# A minibinder against a bacterial cupin

The starting design was a 66-residue minibinder that lay against a bacterial cupin mainly through one strand and a long loop.

Target: MGTARLGRSEMIVRKDHAPADPGAEGRAEHYGAHQRLRYSDAGGLTQFGAHVETLQPGSRSSNRHWHEEEDEFLFVISGEATVIEEDGAHPLGPGDAACWPAGAANAHQVVNRSGAPCTYLIFGTRMAHEVIHYPDVEKVGYIEGEAWRCTAQTTEP

Starting binder: MIRVTLAHPKVGDLVLLPSGREVRIIDPDATDEIPYPDYVPLGYIPVRVEDENGDEFITFVPVEPR

In silico complex, binder last:
Amino acid sequence: MGTARLGRSEMIVRKDHAPADPGAEGRAEHYGAHQRLRYSDAGGLTQFGAHVETLQPGSRSSNRHWHEEEDEFLFVISGEATVIEEDGAHPLGPGDAACWPAGAANAHQVVNRSGAPCTYLIFGTRMAHEVIHYPDVEKVGYIEGEAWRCTAQTTEP
Amino acid sequence: MIRVTLAHPKVGDLVLLPSGREVRIIDPDATDEIPYPDYVPLGYIPVRVEDENGDEFITFVPVEPR
């Protein structure tokens, strides 16, 4: 095994070799059935994450959130993905995209309100220092190198 | 490079972080404390730990695939 970087078959990541997020039991209970294929991890990318996610009907991607430091880009491959933002719901079909620039306080999530699976590509930049706001659960997450801390978001005096 | 992996992380396990810090697991599954787990590296799980000064934080530890 050479350095941490492999330069041959790992640069071409076939879908049957993209590692699947095993979907820890707690994730399925909270978010519903979904699959995440971690292409960027298999390919050794470090400056951003690139995953393909499939949500079953009734599932959601995450809690609604926004990043102070991370850009996010979503592109729908198939099915109908509904993006929930601060102003409400935005149904997206194949070829539609969402862009969430770093620092934009527009908490977002993806939900599948259709009767069929939806699949989308999601990119996010990876930052050594990050603050993530989760307004619906009133939490703020802080990333400082190897440490993650979460505190309550102050919403009432 | 050496990876220390845990088959089943449990309360009290000692883990050496990449920075050289030694921490003790106080919650072996902090998945519900990370509302957006995209930052969890493949093959890792989030755990709550305590360092020698009593500071608590969540970090990611490698686990053996089953």

In the binder's fourth strand, Ile58 paired backbone to backbone with target Trp148, flanked by binder Phe57 and Thr59. In the loop, binder Ile34 also met target Trp148, Pro35 and Tyr36 rested on target Tyr134, and Val40 made a backbone hydrogen bond to target Arg38.

All structures and binding changes here were predicted, not measured.

## Step 1: Tyr44→His/Ile58→Val

Predicted binding strength for Tyr44→His/Ile58→Val seemed level with the parent, the best design so far. Neither residue at binder position 44, in the third strand, made steady target contact. Valine kept isoleucine's backbone bond and packing with target Trp148, although the pose shifted. Neither swap was kept.

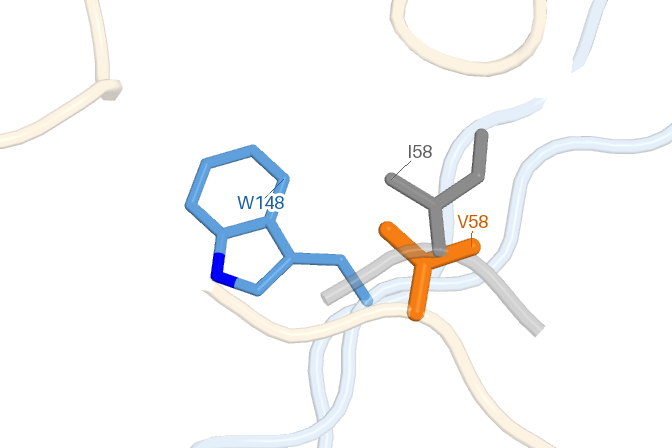
Ile58→Val beside target Trp148, with the old side chain gray, the new one orange and the target blue. Throughout, dashed lines are the polar contacts of just the one model drawn; the text follows the consensus of the predictions, so the two can differ.

## Step 2: Leu17→Phe

The Leu17→Phe variant was predicted to bind less strongly than the parent. Leucine, in the first strand, had rested against target Glu146, while phenylalanine left no reliable pose. The rigid ring may have fitted this spot poorly, and leucine stayed.

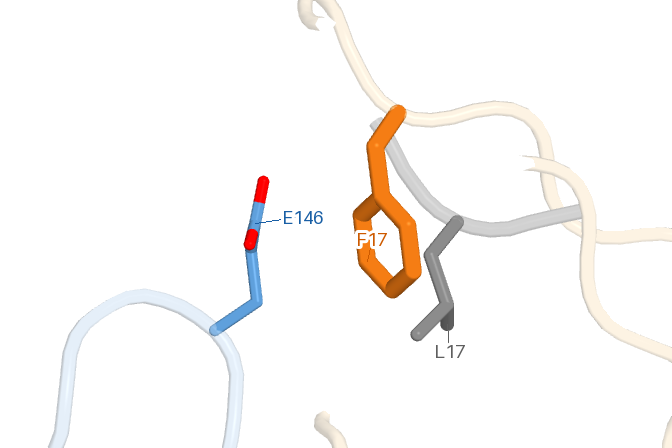
Leu17→Phe beside target Glu146.

## Step 3: Glu56→Val

Introduced into the binder, Glu56→Val conserved the predicted affinity. This fourth-strand position went from grazing target Arg149 to making a backbone hydrogen bond with it. The added bond brought no clear benefit, and the parent stood.

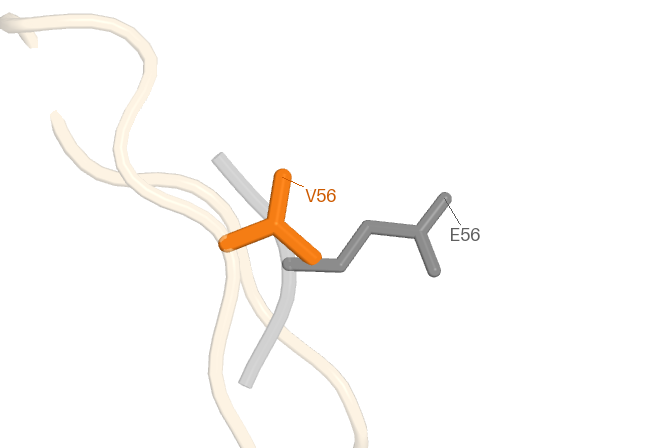
Glu56→Val, with no target residue near enough to draw.

## Step 4: Pro18→Ser

I'd call Pro18→Ser neutral for predicted binding. The loop proline had only brushed target Glu146, whereas serine bonded to it through both backbone and side chain. The pose shifted and binder Ser19 lost its own bond to that glutamate, so gains and losses may have cancelled. Proline was retained.

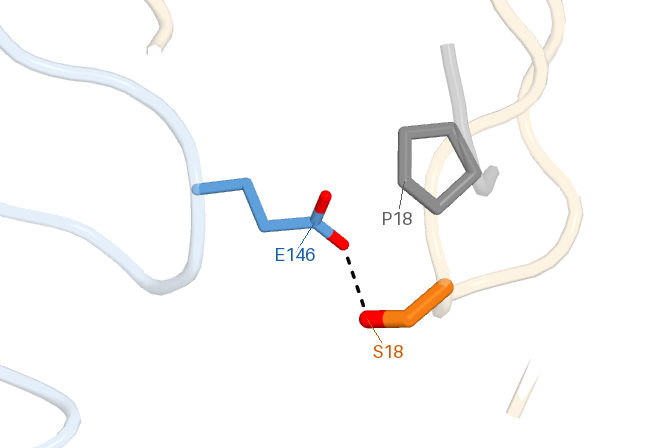
Pro18→Ser beside target Glu146.

## Step 5: Leu17→Arg

Computed binding strength for Leu17→Arg seemed lower than for the parent. Arginine might have paired with target Glu146, where leucine packed, but no dependable pose emerged and the swap was dropped. Together with phenylalanine, this suggested that the site suited a compact aliphatic side chain.

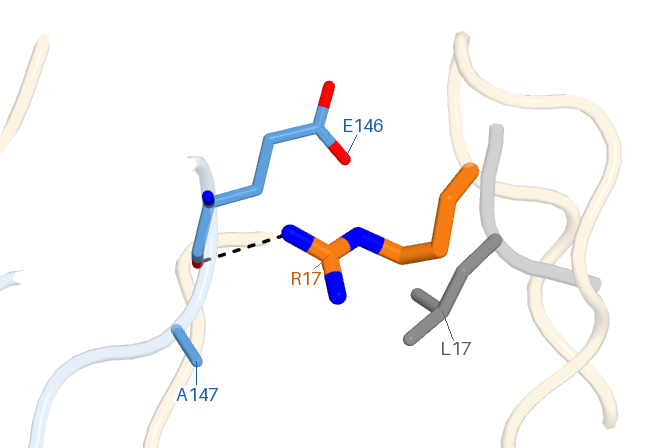
Leu17→Arg beside target Glu146 and Ala147.

## Step 6: Pro37→Asp/Tyr44→His

The Pro37→Asp/Tyr44→His variant seemed, as modelled, to bind more strongly, and it became the parent. The loop proline had leaned on target Arg27. In a shifted pose, aspartate made a backbone bond to target Tyr31 and both packed against and hydrogen-bonded to target Tyr134, whose hydroxyl is a natural partner for a carboxylate. Binder Tyr36 gained bonds to target His30 and Tyr31.

Binder His44 again made no steady contact. The contacts therefore pointed toward position 37, but neither swap was tested alone, so the gain belonged to the pair.

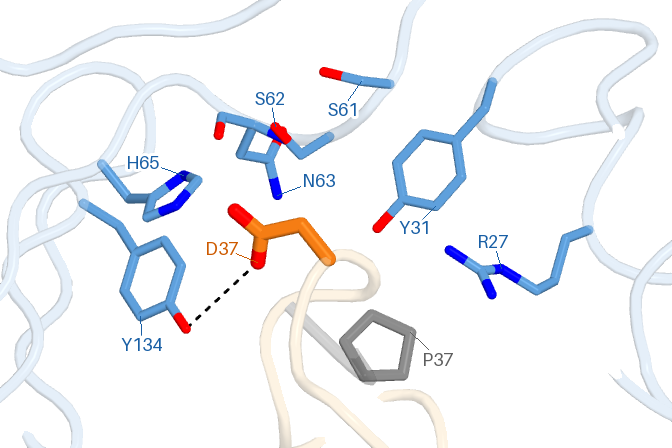
Pro37→Asp near target Arg27, Tyr31 and Tyr134, with the old binder laid onto the new pose.

## Step 7: Phe57→Leu

Phe57→Leu severely compromised the predicted affinity and was discarded. The fourth-strand phenylalanine had covered target Ala147 and Arg149, and with leucine the binder could not be placed reliably. A flat ring can lie along an arginine side chain, so hydrophobicity alone was probably insufficient.

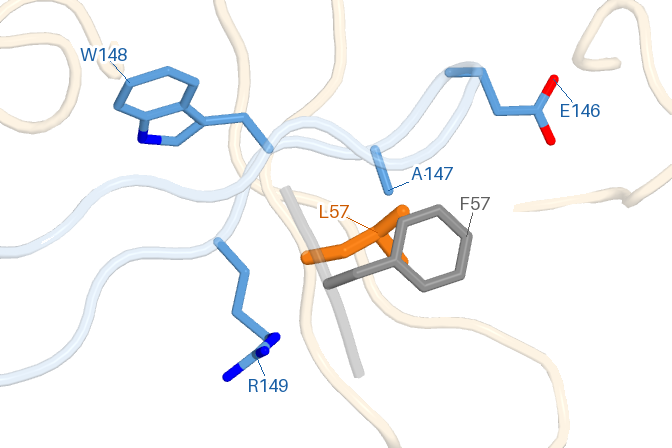
Phe57→Leu beside target Glu146, Ala147, Trp148 and Arg149.

## Step 8: Asp38→Asn

I'd call Asp38→Asn a draw for predicted binding. Both loop residues only skimmed target Arg36, suggesting that the charge mattered little in this pose. Binder Tyr36 lost its bonds to target His30 and Tyr31 without evident cost, and the parent remained.

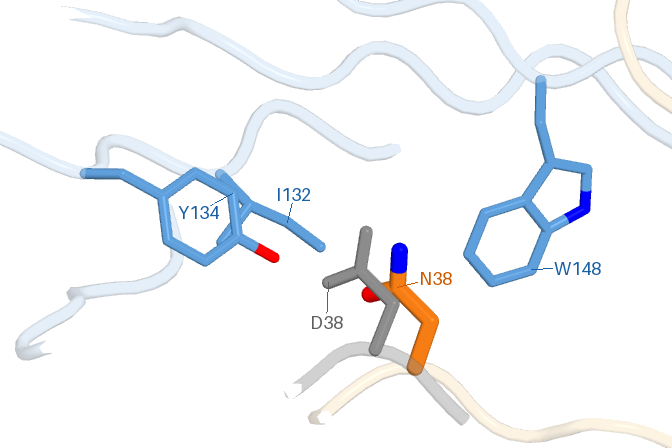
Asp38→Asn with target Ile132, Tyr134 and Trp148.

## Step 9: Ile34→Trp

Predicted binding strength for Ile34→Trp seemed higher than for the parent, and the swap was carried forward. The loop isoleucine had touched only target Trp148. Tryptophan spread across target strand residues Gly141, Tyr142, Ile143, Trp148, Arg149 and Cys150, and hydrogen-bonded to target Tyr134.

Glycine leaves room above a strand, and the broad indole plausibly filled that space while offering its NH as a donor. Elsewhere, binder Asp38 gained a salt bridge to target Arg36, and binder Tyr39 and Phe60 closed onto target Trp148, although binder Tyr36 lost its bond to target His30.

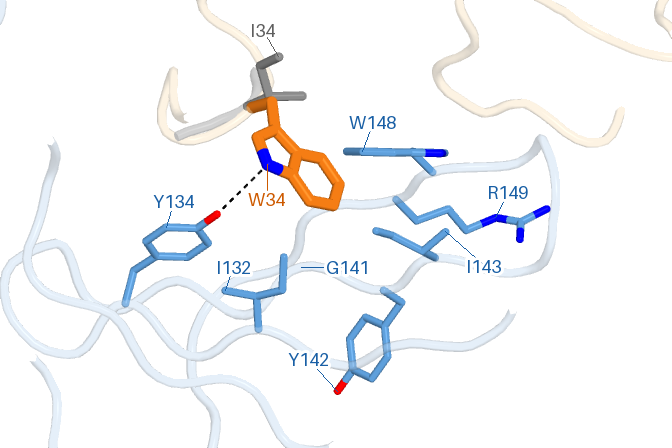
Ile34→Trp among target Tyr134, Gly141, Tyr142, Ile143, Trp148 and Arg149.

## Step 10: Pro35→Asp/Tyr39→Ser

The Pro35→Asp/Tyr39→Ser variant was expected to bind less strongly than the parent and was set aside. Aspartate still bonded to target Tyr31 but lacked proline's packing against target Tyr134 and Cys150, while serine lost tyrosine's contact with target Trp148. Binder Trp34 also lost its hydrogen bond, and Asp38 its salt bridge. Small polar residues may have loosened the loop, though their separate effects were unknown.

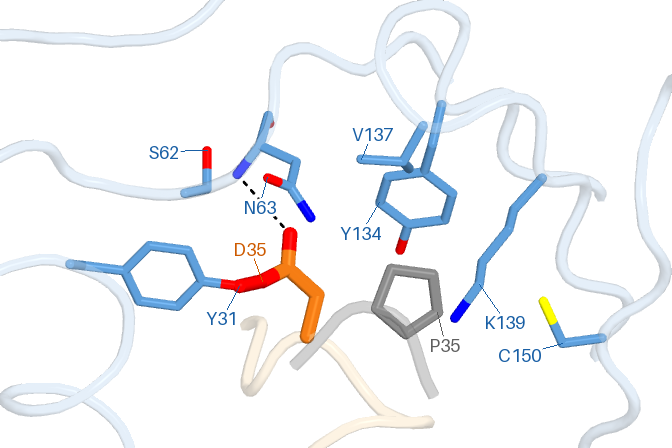
Pro35→Asp near target Tyr31, Tyr134 and Cys150.

## Step 11: Glu33→Ala/Tyr36→Val

Introduced together, Glu33→Ala/Tyr36→Val compromised the computed affinity, and neither loop swap was kept. Alanine gave up a glancing contact with target Cys150. Valine packed against target Trp148, whereas tyrosine had only brushed target Arg27. Binder Trp34 lost contact with target Ile143, but these small changes did not clearly explain the decline.

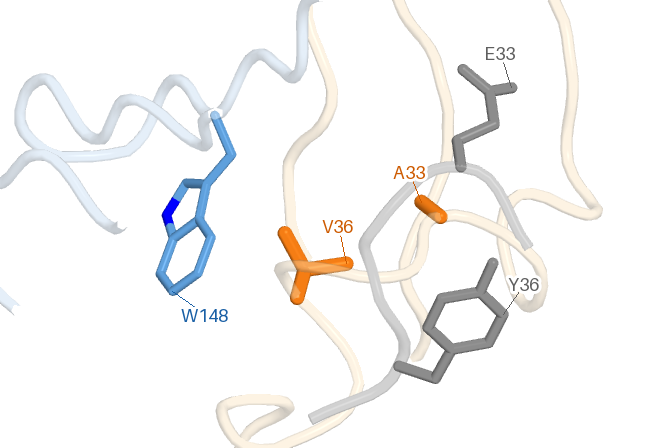
Tyr36→Val and Glu33→Ala with target Trp148, the old binder laid onto the new pose.

## Step 12: Leu42→Tyr/Thr59→Lys

I'd call Leu42→Tyr/Thr59→Lys a heavy loser for predicted binding. The loop leucine had nestled against target Pro19, Arg38 and Asp41, and the strand threonine had bonded to the backbone of target Glu146. The variant had no trustworthy pose and was dropped. Either larger side chain, or both, could have disrupted the fit.

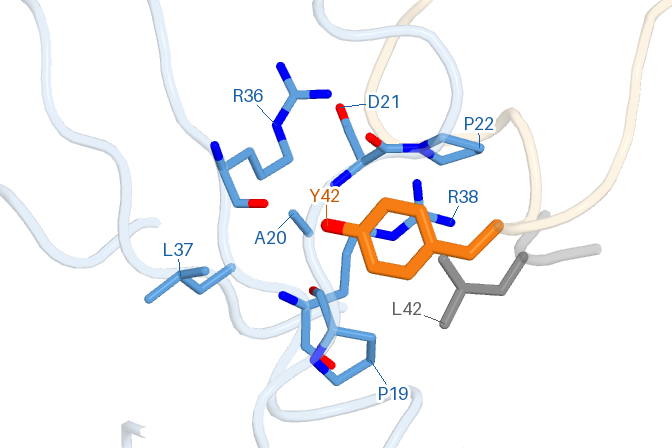
Leu42→Tyr near target Pro19, Pro22 and Arg38, with the variant laid onto the earlier design's pose.

## Step 13: Asp37→His

Modelled binding strength for Asp37→His seemed level with the parent. In this parent, aspartate only grazed target Arg27, Tyr31, Ser62 and Asn63. Histidine packed against target His65 and Tyr134, suggesting that the position did not need a negative charge, but the swap was not adopted.

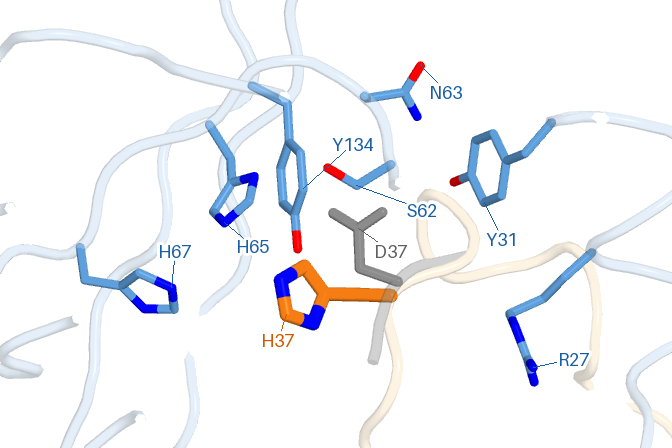
Asp37→His near target Arg27, Tyr31, His65 and Tyr134.

## Step 14: Phe57→Asn

The Phe57→Asn variant was predicted to bind far less strongly than the parent. Replacing the ring over target Ala147 and Arg149 with a small amide left no credible pose. Polar and aliphatic replacements had now both fared badly, which argued for a broad aromatic face. Phenylalanine stayed.

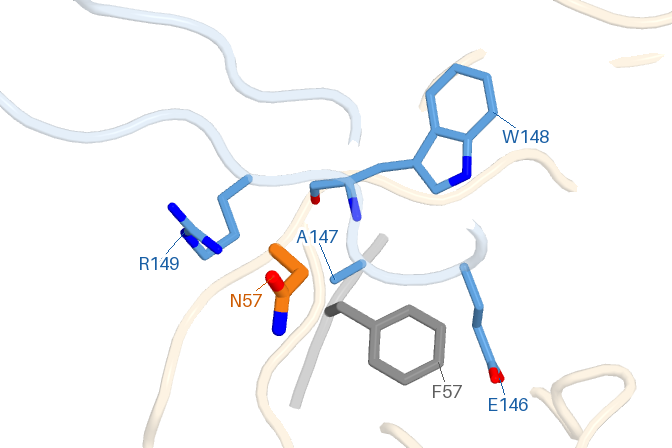
Phe57→Asn beside target Glu146, Ala147, Trp148 and Arg149.

## Step 15: Pro41→Asp/Leu42→Tyr

Introduced into the loop, Pro41→Asp/Leu42→Tyr sharply reduced the predicted affinity and was rejected. Proline had skimmed target Arg38, and leucine had packed against target Pro19, Arg38 and Asp41. Both replacements met target Asp21 instead, the aspartate only faintly. Binder Val40 lost its backbone bond to target Arg38, and binder Asp38 its salt bridge. Both variants carrying binder Tyr42 had done very poorly, but neither isolated it.

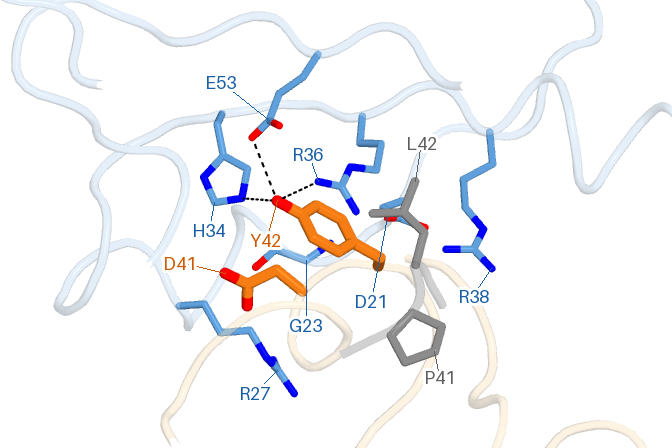
Leu42→Tyr and Pro41→Asp near target Asp21, Arg36 and Arg38, with the old binder laid onto the new pose.

## Step 16: Asp37→Tyr

I'd call Asp37→Tyr a winner for predicted binding, and it became the parent. In place of aspartate's light contacts, tyrosine made a backbone bond to target Arg27 and packed against target Trp148. Binder Pro35 reached target Val137, and binder Tyr36 bonded to target Arg36.

In exchange, binder Tyr39 left target Trp148, while binder Asp38 lost its salt bridge and traded one acidic neighbor, target Glu53, for another, Glu70. Since histidine had only tied, tyrosine's greater reach may have mattered more than simply having a ring.

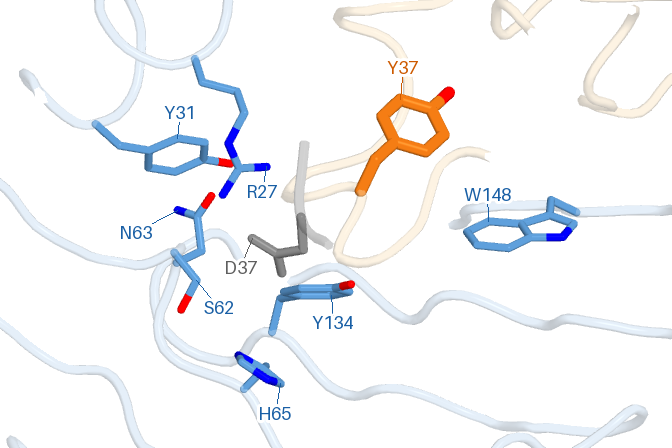
Asp37→Tyr near target Arg27, Tyr31, Tyr134 and Trp148.

## Step 17: Pro41→Glu

Computed binding strength for Pro41→Glu seemed far lower than for the parent, so proline stayed. It had hardly touched target Arg38, whereas glutamate sat close to the like-charged target Asp41. The pose shifted, binder Trp34 lost its bond to target Tyr134, and binder Pro35 lost contacts with target Tyr31 and Val137. Repulsion, lost loop rigidity or both could explain this, and lost rigidity might also have contributed when aspartate replaced this proline.

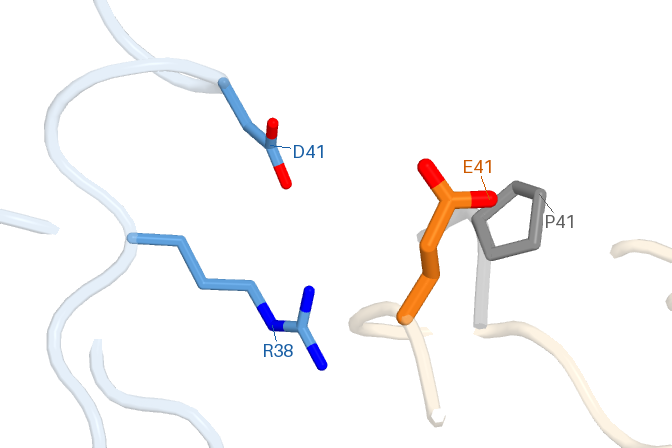
Pro41→Glu beside target Arg38 and Asp41.

## The resulting design: Ile34→Trp/Pro37→Tyr/Tyr44→His

The best design came from step 16. It was predicted to bind far better than the start, with a confidently modelled interface.

Final binder: MIRVTLAHPKVGDLVLLPSGREVRIIDPDATDEWPYYDYVPLGHIPVRVEDENGDEFITFVPVEPR

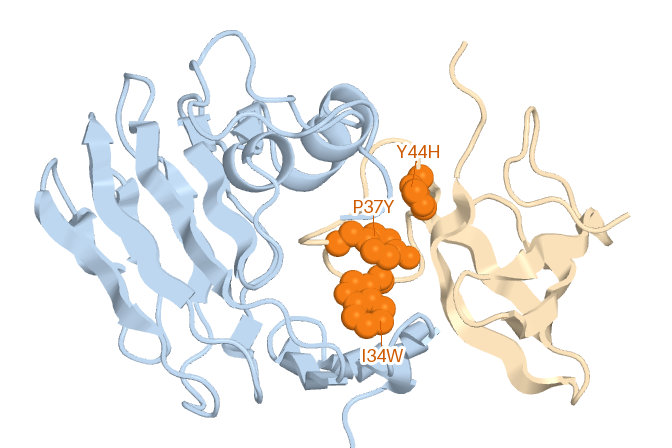
The final complex, with the target pale blue, the binder pale orange and side chains that differ from the start as orange spheres.

## What this target wanted

The predictions favored aromatic packing around target Trp148, with binder Trp34 spanning the neighboring strand residues and Tyr37 adding a second ring. In the binder's fourth strand, they favored Phe57 over target Ala147 and Arg149, beside a backbone pairing at position 58 that isoleucine or valine could supply. They also favored a compact binder Leu17 against target Glu146, and proline at binder position 41. Support for keeping binder Pro35, Tyr36, Tyr39, Leu42 and Thr59 was less direct, coming from paired swaps.

Extra hydrogen bonds at binder positions 18 and 56 earned no predicted gain. The changes to avoid were removing the ring at 57, putting a larger residue at 17, stripping packing residues from the loop, and replacing binder Pro41 with an acid near the target's own aspartates.